Designing a nanobody against a Lacticaseibacillus prebacteriocin

The target is a prebacteriocin from Lacticaseibacillus, with this sequence: MTDKRETLMSMLSKAYANPTIKAEPALRALIETNAKKVDEGDDDKAYVTAVTQLSHDISKYYLIHHAVPEELVAVFNYIKKDVPAADIDAAHYRAQALAAGLIAIPIVWGH

The site is a mostly helical surface with an adjoining loop. The binder is a nanobody (VHH), numbered sequentially along its chain rather than by an antibody scheme, and it starts as: DVQLVESGGGLVQPGGSLRLSCAASESISSRKSMAWYRQGPGEQRELVAVIFSSGITMYADSVKGRFTISRDNAKNMVYLLMSNLRPEDTAVYYCNRLLGEPWGQGTQVTVSS

Predicted starting complex, target first:
């Protein structure tokens, strides 16, 4: 648990420094909000809750903007196995995420 | 009573260094992500650096490699070491919890020849 949390925080920190993400207020806010939740949780339930929200926020970003930076695709793929299947399979977001390719095919958006 | 007190700002020449300090009450800072923000003239407040409870740090691209955030949990202090300062770093600097409110008075940093 602690090792996964630390790895995820490092990935978010690296993404935040990326100039492309810097230029997008929505992506900066996504990382800021979710990094705080991941960092401040103190047990396995808090971690699962945090990565579930992060997965939904990345999916929502894709649905609005039709692209997700490579760094956040990597984050999504890292966390998706820890998100309960019911939360990924929620009919609304799963249908839209499948159309976007975020949860069925590991692809790099924006290339 | 103010629970966040920033200090250490001043006038400095380009290329210079400053160390900002933030005294934060234990109820604000203990086991929490702490951050430095800045607001330049006519600009919105922006996040500059974060130190997470784990000790991992996160920086805005504009300051990465030049600024270092650190903390001393025993003293409830957060620091921002600013190096190789540029005119665009001129701003009022605030500390807070990441995404926290309310704000302190801040400390002015002016980088000018």
């Amino acid at each position: 648990m602690t090792d996964k949390r630390e790895t995820l925080m490092s990935m978010l920190s690296k993404a935040y420094a990326n100039p492309t993400i810097k230029a997008e207020p929505a992506l900066r806010a996504l990382i800021e909000t979710n990094a705080k939740k991941v960092d401040e949780g103190d047990d396995d339930k808090a971690y699962v809750t945090a990565v579930t929200q992060l997965s939904h926020d990345i999916s929502k970003y894709y649905l609005i903007h039709h692209a997700v930076p490579e760094e956040l695709v990597a984050v999504f793929n890292y966390i998706k196995k820890d998100v309960p299947a019911a939360d990924i399979d929620a009919a609304h977001y799963r249908a839209q995420a499948l159309a976007a390719g975020l949860i069925a095919i590991p692809i790099v958006w924006g290339h | 009573d103010v629970q966040l007190v920033e200090s250490g700002g001043g006038l400095v020449q380009p290329g210079g260094s400053l160390r900002l300090s933030c005294a934060a009450s234990e109820s604000i800072s203990s086991r929490k992500s702490m951050a430095w923000y800045r607001q330049g003239p006519g600009e919105q407040r922006e996040l500059v650096a974060v130190i997470f409870s784990s000790g991992i740090t996160m920086y805005a691209d504009s300051v990465k490699g030049r600024f270092t955030i650190s903390r001393d949990n025993a003293k409830n202090m957060v620091y921002l070491l600013m190096s190789n300062l540029r005119p665009e770093d001129t701003a009022v600097y605030y500390c807070n919890r990441l995404l926290g409110e309310p704000w302190g008075q801040g400390t002015q940093v002016t980088v000018s020849s």

On the target, the helices present nonpolar residues such as M9, Y16 and A35 alongside the charged E32, K36, D39 and E40, and the loop adds G41 and D42. In the starting design, binder S33 in CDR1 and S53 and S54 in CDR2 hydrogen bond to target D39. Binder F52, I56 and M58, also in CDR2, cover the area around target M9 and Y16, while L98 and L99 in CDR3 rest against target K36. All structures and outcomes here come from computation, and none has been measured.

1. What does S53A do to the starting design? Predicted binding is weaker. Binder S53 hydrogen bonds to target D39 through both its side chain and its backbone, and alanine has no hydroxyl to offer. The variant cannot be placed reliably on the target, so the loss of that polar contact is only a likely explanation. Serine stays.

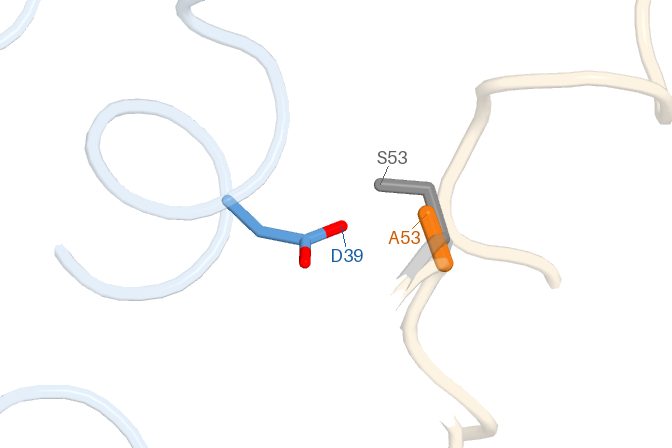
S53A beside target D39, with the old side chain in gray, the new one in orange and the target in blue. The close-ups each come from a single predicted structure, whose polar contacts are dashed; the description keeps to bonds found in a majority of the models.

2. How do S53F, S54Y and L99H fare together? Their predicted effect is negative. Aromatic rings replace the binder serines that bond to target D39, and a more polar histidine replaces the leucine lying against target T33 and K36. No dependable binding arrangement emerges, and the blame cannot be assigned to any one swap. All are dropped.

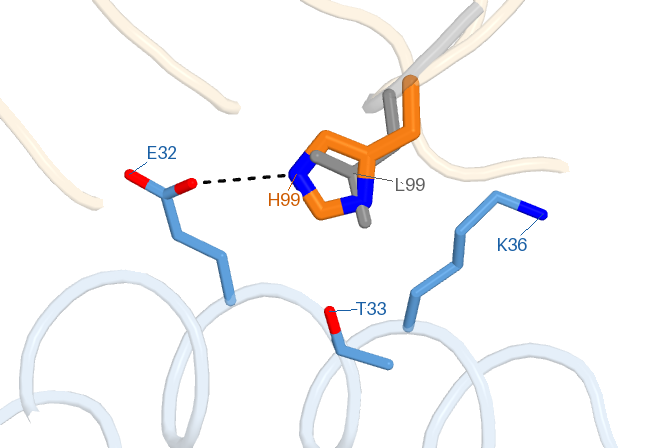
L99H with target E32, T33 and K36.

3. What happens with S33N in CDR1? The swap is predicted to be harmful. Binder S33 hydrogen bonds to target D39 and E40. Asparagine can form such bonds too, but it is longer and may not fit so close to these acids. That is an inference, since the variant's position on the target is uncertain. S33 is retained.

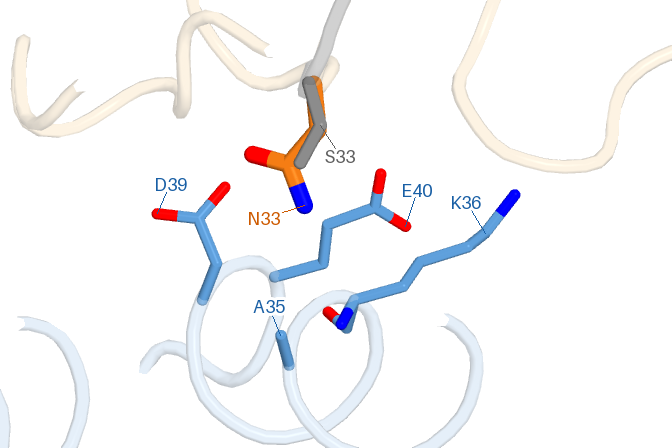
S33N laid onto the earlier design's pose, with target A35, K36, D39 and E40.

4. What comes of combining S33K, S53G and R97L? The modelled interface deteriorates, and the starting design stands. Both hydroxyls directed at target D39 are removed, while binder R97 in CDR3 has no consistent target contact to lose. Lysine might seem a natural partner for target D39 and E40, but it does not rescue this combination, which yields no trustworthy complex to inspect.

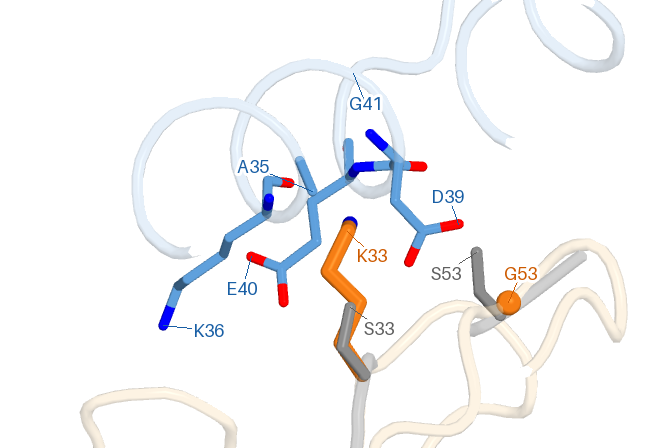
S33K and S53G overlaid on the earlier design's pose, near target K36, D39, E40 and G41.

5. How does the design respond to L98F in CDR3? Predicted binding is much stronger. Binder L98 lies against target K36 and hydrogen bonds to it through the backbone. Phenylalanine keeps both contacts and also reaches target E32, probably because its broad ring covers more of the carbon-rich stems of these charged side chains. Elsewhere, the backbone of binder Y59 gains a hydrogen bond to target K22, and binder S33 loses its bond to target D39. This becomes the best design so far.

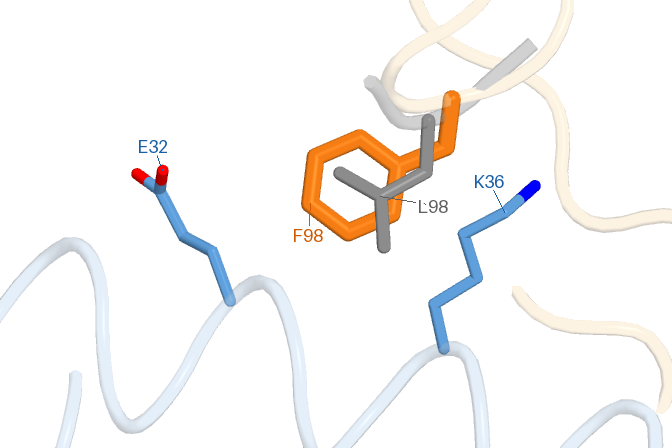
L98F with target E32 and K36.

6. What is the effect of K32Y in CDR1? The predicted effect is negative, so K32 stays. At this binder position, lysine and tyrosine alike only graze target E40. Removing a positive charge near an acidic patch could matter, but the contacts do not explain the result.

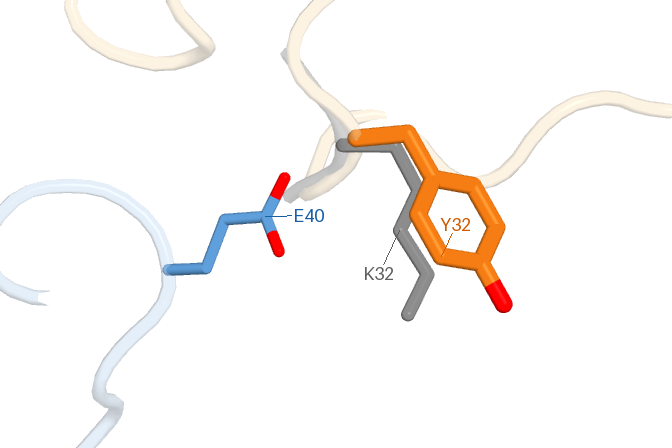
K32Y beside target E40.

7. Where do S33N, S53K and F98D take the design? The modelled interface deteriorates sharply, and the swaps are discarded. The binder gives up the hydroxyls that bond to target E40 and D39, and trades the ring against target E32 and K36 for a negative charge that E32 might repel. S33N is already unfavorable alone in trial 3. With no reliable structure and no separate test, the part played by S53K is unknown.

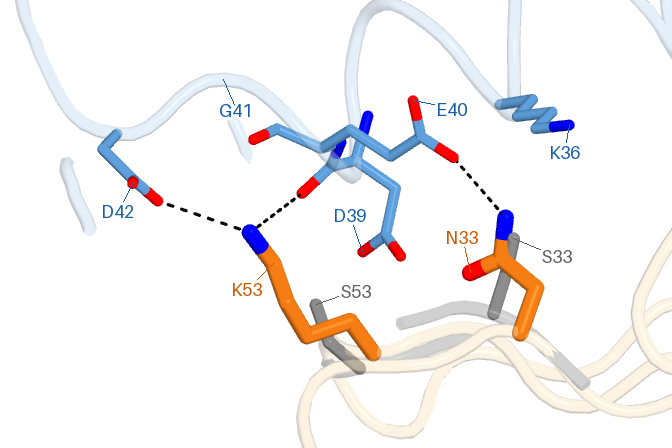
S53K and S33N with target K36, D39, E40, G41 and D42.

8. What does S53R do on its own? The swap is predicted to be helpful. Arginine gives up serine's side-chain bond to target D39 but keeps the backbone one. It also lies along target D39 and E40, hydrogen bonds to the backbones of D39 and G41, and forms a salt bridge with D42, as binder R31 now does too. Its reach and positive charge appear to suit this acidic patch, despite the like charge of target R5 nearby. R53 joins F98 in the best design so far.

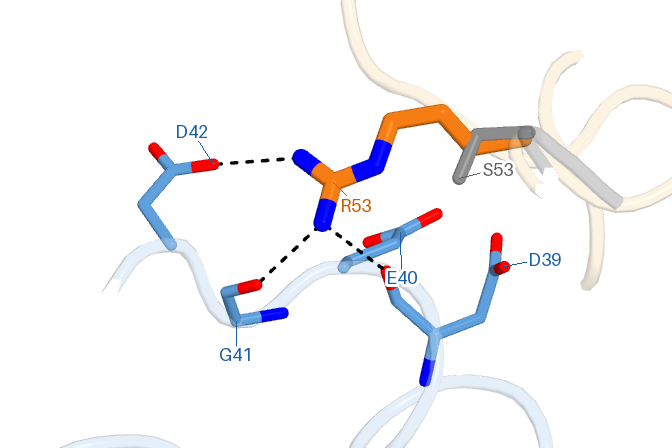
S53R with target D39, E40, G41 and D42.

9. What follows from S33H, S54Y and F98Y together? Predicted binding is much weaker, and none is kept. Bulky rings replace the small binder residues bonded to target E40 and D39, and the ring against target E32 and K36 acquires a hydroxyl. Crowding at the acidic patch is plausible, but the variant has no convincing placement and the swaps cannot be judged separately.

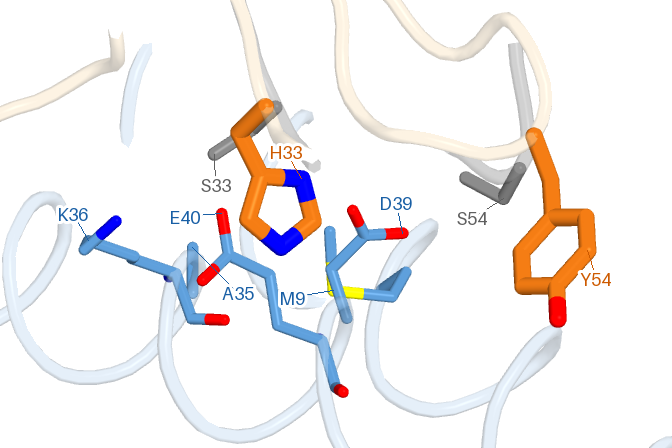
S54Y and S33H laid onto the earlier design's pose, with target M9, A35, K36, D39 and E40.

10. How does M58N in CDR2 fare? Its predicted effect is strongly negative. In the best design so far, binder M58 nestles against target L12, S13 and Y16. Asparagine is shorter and polar, so it probably covers this largely nonpolar surface poorly, although its own contacts cannot be read with confidence. Methionine remains.

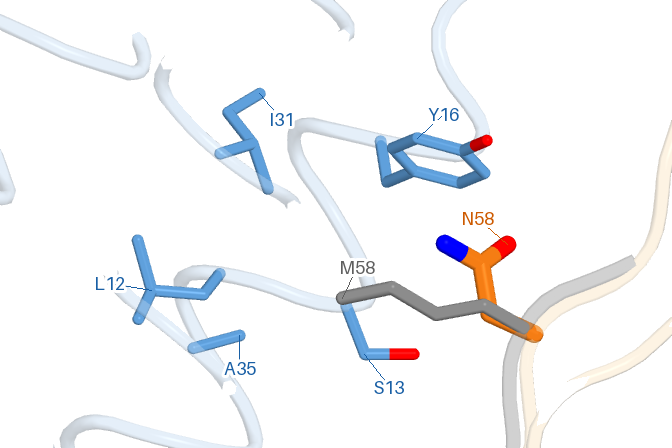
M58N overlaid on the earlier design's pose, with target L12, S13, Y16, I31 and A35.

11. What happens when the swap is S54D? The modelled interface deteriorates badly, leaving no well-defined complex. The backbone of binder S54 hydrogen bonds to target D39, so an aspartate here would put one negative charge close to another. Repulsion is a reasonable inference, and a reminder that the side chain can matter even where the contact runs through the backbone. S54 is kept.

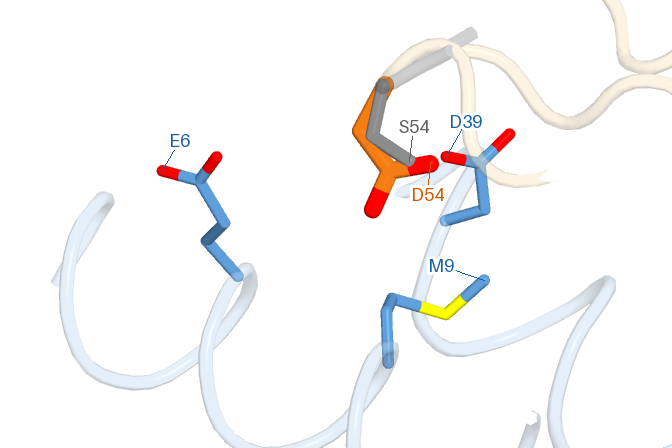
S54D laid onto the earlier design's pose, near target E6, M9 and D39.

12. What does F52Y in CDR2 bring? It is predicted to be very harmful. Binder F52 sits against target M9, A35 and D39. Tyrosine adds only a hydroxyl, yet the nanobody no longer settles into a credible position. The spot may lack the room or a suitable hydrogen-bond partner for that group. Phenylalanine stays.

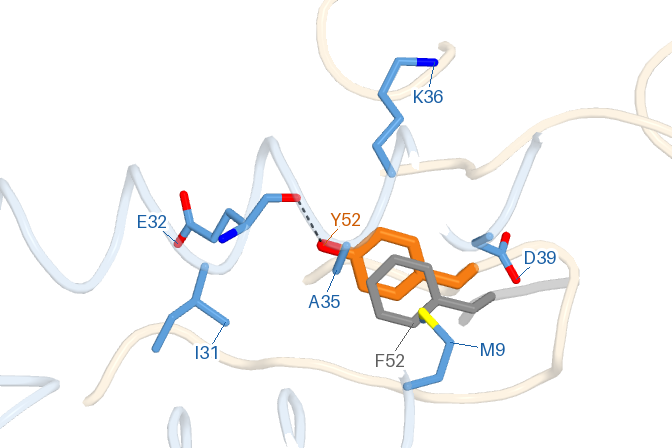
F52Y with target M9, I31, E32, A35, K36 and D39.

13. How does L99I in CDR3 compare? Predicted binding is about the same. Isoleucine touches target T33 and K36 just as leucine does, which suggests that the branching of this side chain matters little. Binder R53 is no longer close to target R5, but no clear benefit follows, and the swap is not carried forward.

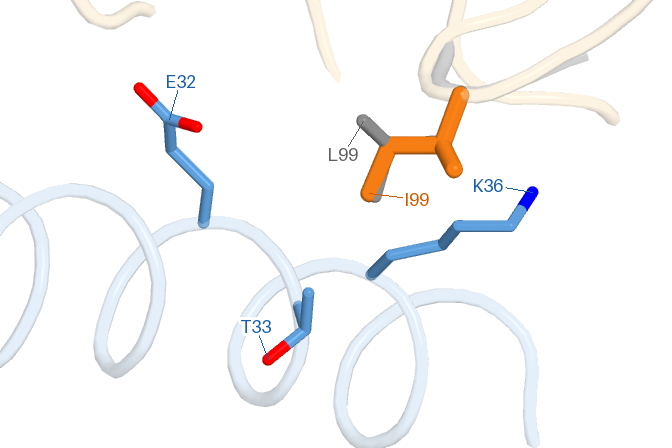
L99I with target E32, T33 and K36.

14. What do K32R, M58F and L99K do as a set? The modelled interface improves. Binder F58 keeps methionine's contacts with target L12, S13 and Y16 and extends to I31, E32 and A35. Binder K99 still lies against target T33 and K36 and adds packing and a salt bridge with E32. Binder R32, like the lysine before it, only brushes target E40. Backbone hydrogen bonds from binder T57 to target S13 and from binder F98 to target K36 are lost, and binder R53 is no longer near target R5. The wider packing and new charge pair are plausible sources of the gain, though neither is isolated. All three swaps enter the best design so far.

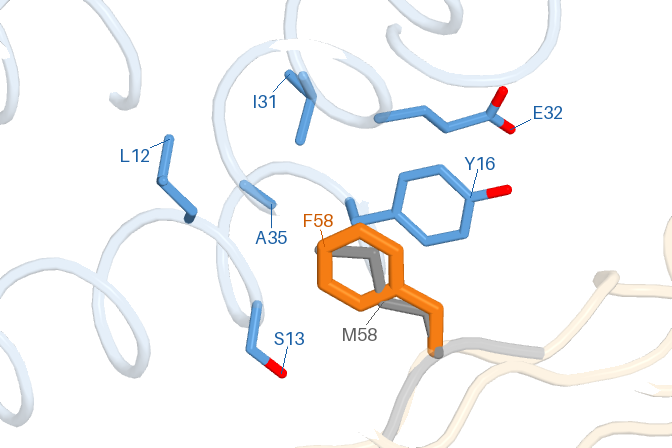
M58F with target L12, S13, Y16, I31, E32 and A35.

15. What results from R31K, S33G and I56V? The set is predicted to be harmless, with no clear gain. Binder R31 has no persistent target contact by this stage, whereas K31 forms a salt bridge with target D42. Binder G33 keeps the backbone bond to target E40 but loses the side-chain bond, and binder V56 touches target S13 as well as M9. Binder T57 regains its backbone bond to target S13, while binder R53 stops resting on target E40. Gains and losses may cancel, and the set is not adopted.

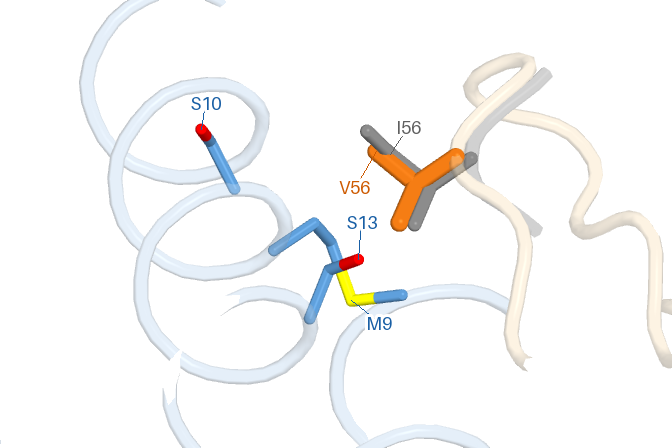
I56V with target M9, S10 and S13.

16. What does I56V do alone? The predicted effect is neutral. Valine is a carbon shorter than isoleucine but still meets target M9, and the backbone bond from binder T57 to target S13 returns. Either branched nonpolar residue seems adequate here, and the best design so far keeps I56.

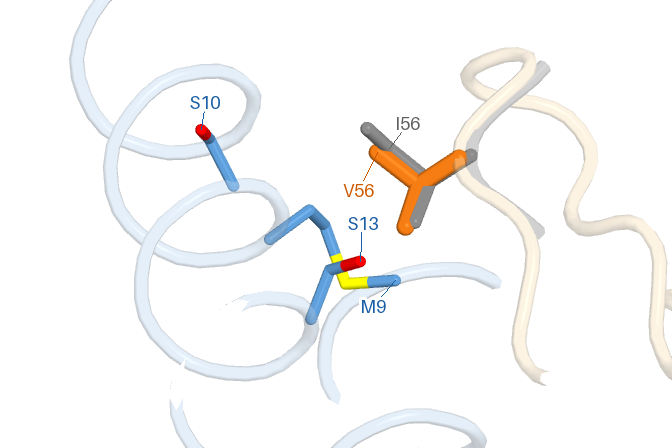
I56V beside target M9, S10 and S13.

17. How does the design respond to F52L? Predicted binding is far weaker, and F52 is retained. Leucine is nonpolar but lacks the flat ring that lies against target M9, A35 and D39, and the variant finds no dependable placement. Taken with F52Y, this suggests that the position depends on phenylalanine's particular shape as well as its nonpolar character.

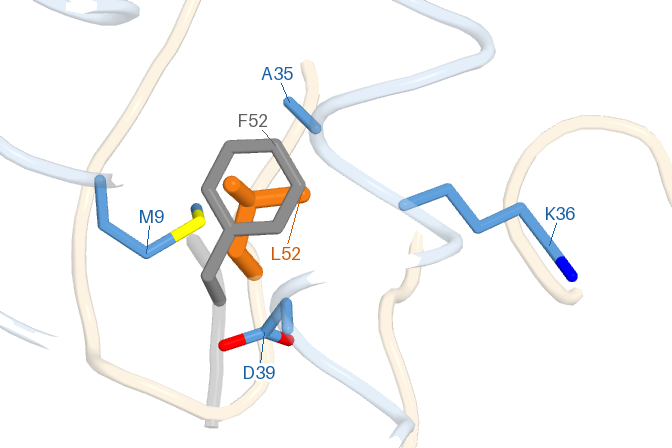
F52L with target M9, A35, K36 and D39.

The best design overall comes from trial 14 and carries K32R, S53R, M58F, L98F and L99K. Its predicted binding is much stronger than that of the starting design, and its interface is modelled with moderate confidence. Its sequence is: DVQLVESGGGLVQPGGSLRLSCAASESISSRRSMAWYRQGPGEQRELVAVIFRSGITFYADSVKGRFTISRDNAKNMVYLLMSNLRPEDTAVYYCNRFKGEPWGQGTQVTVSS

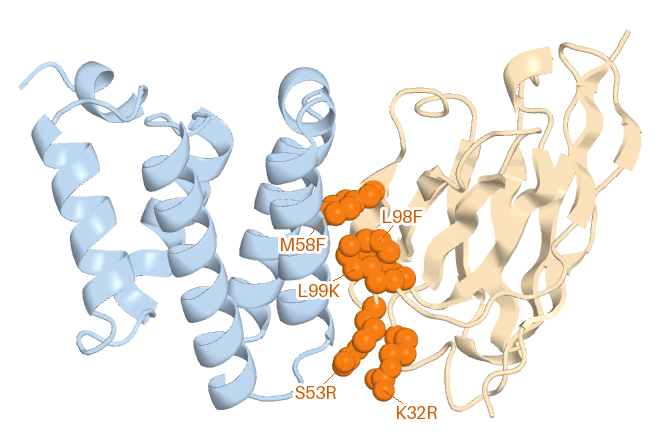
The whole final complex, with the target in pale blue, the binder in pale orange and the side chains that differ from the start as orange spheres.

Against this target, the predictions favor aromatic packing on the helices, flanked by complementary charges. On the binder, that means phenylalanine at 52 against target M9, A35 and D39, and at 98 against target E32 and K36. Phenylalanine at 58, over the surface around target Y16, and lysine at 99, paired with target E32, are favored as part of a set. Binder position 56 accepts isoleucine or valine against target M9. Binder Y59 and framework D61 contact target K22, though neither is varied.

At the acidic patch of target D39, E40 and D42, the predictions favor arginine at binder position 53 and small residues at 33 and 54. Serine suits both, and glycine at 33 is tolerated in one combination. The binder swaps to avoid are tyrosine or leucine at 52, asparagine at 33 or 58, aspartate at 54, alanine at 53 and tyrosine at 32. Bulky residues at 33 or 54, and aspartate or tyrosine at 98, also look unfavorable, but that evidence comes only from combined swaps.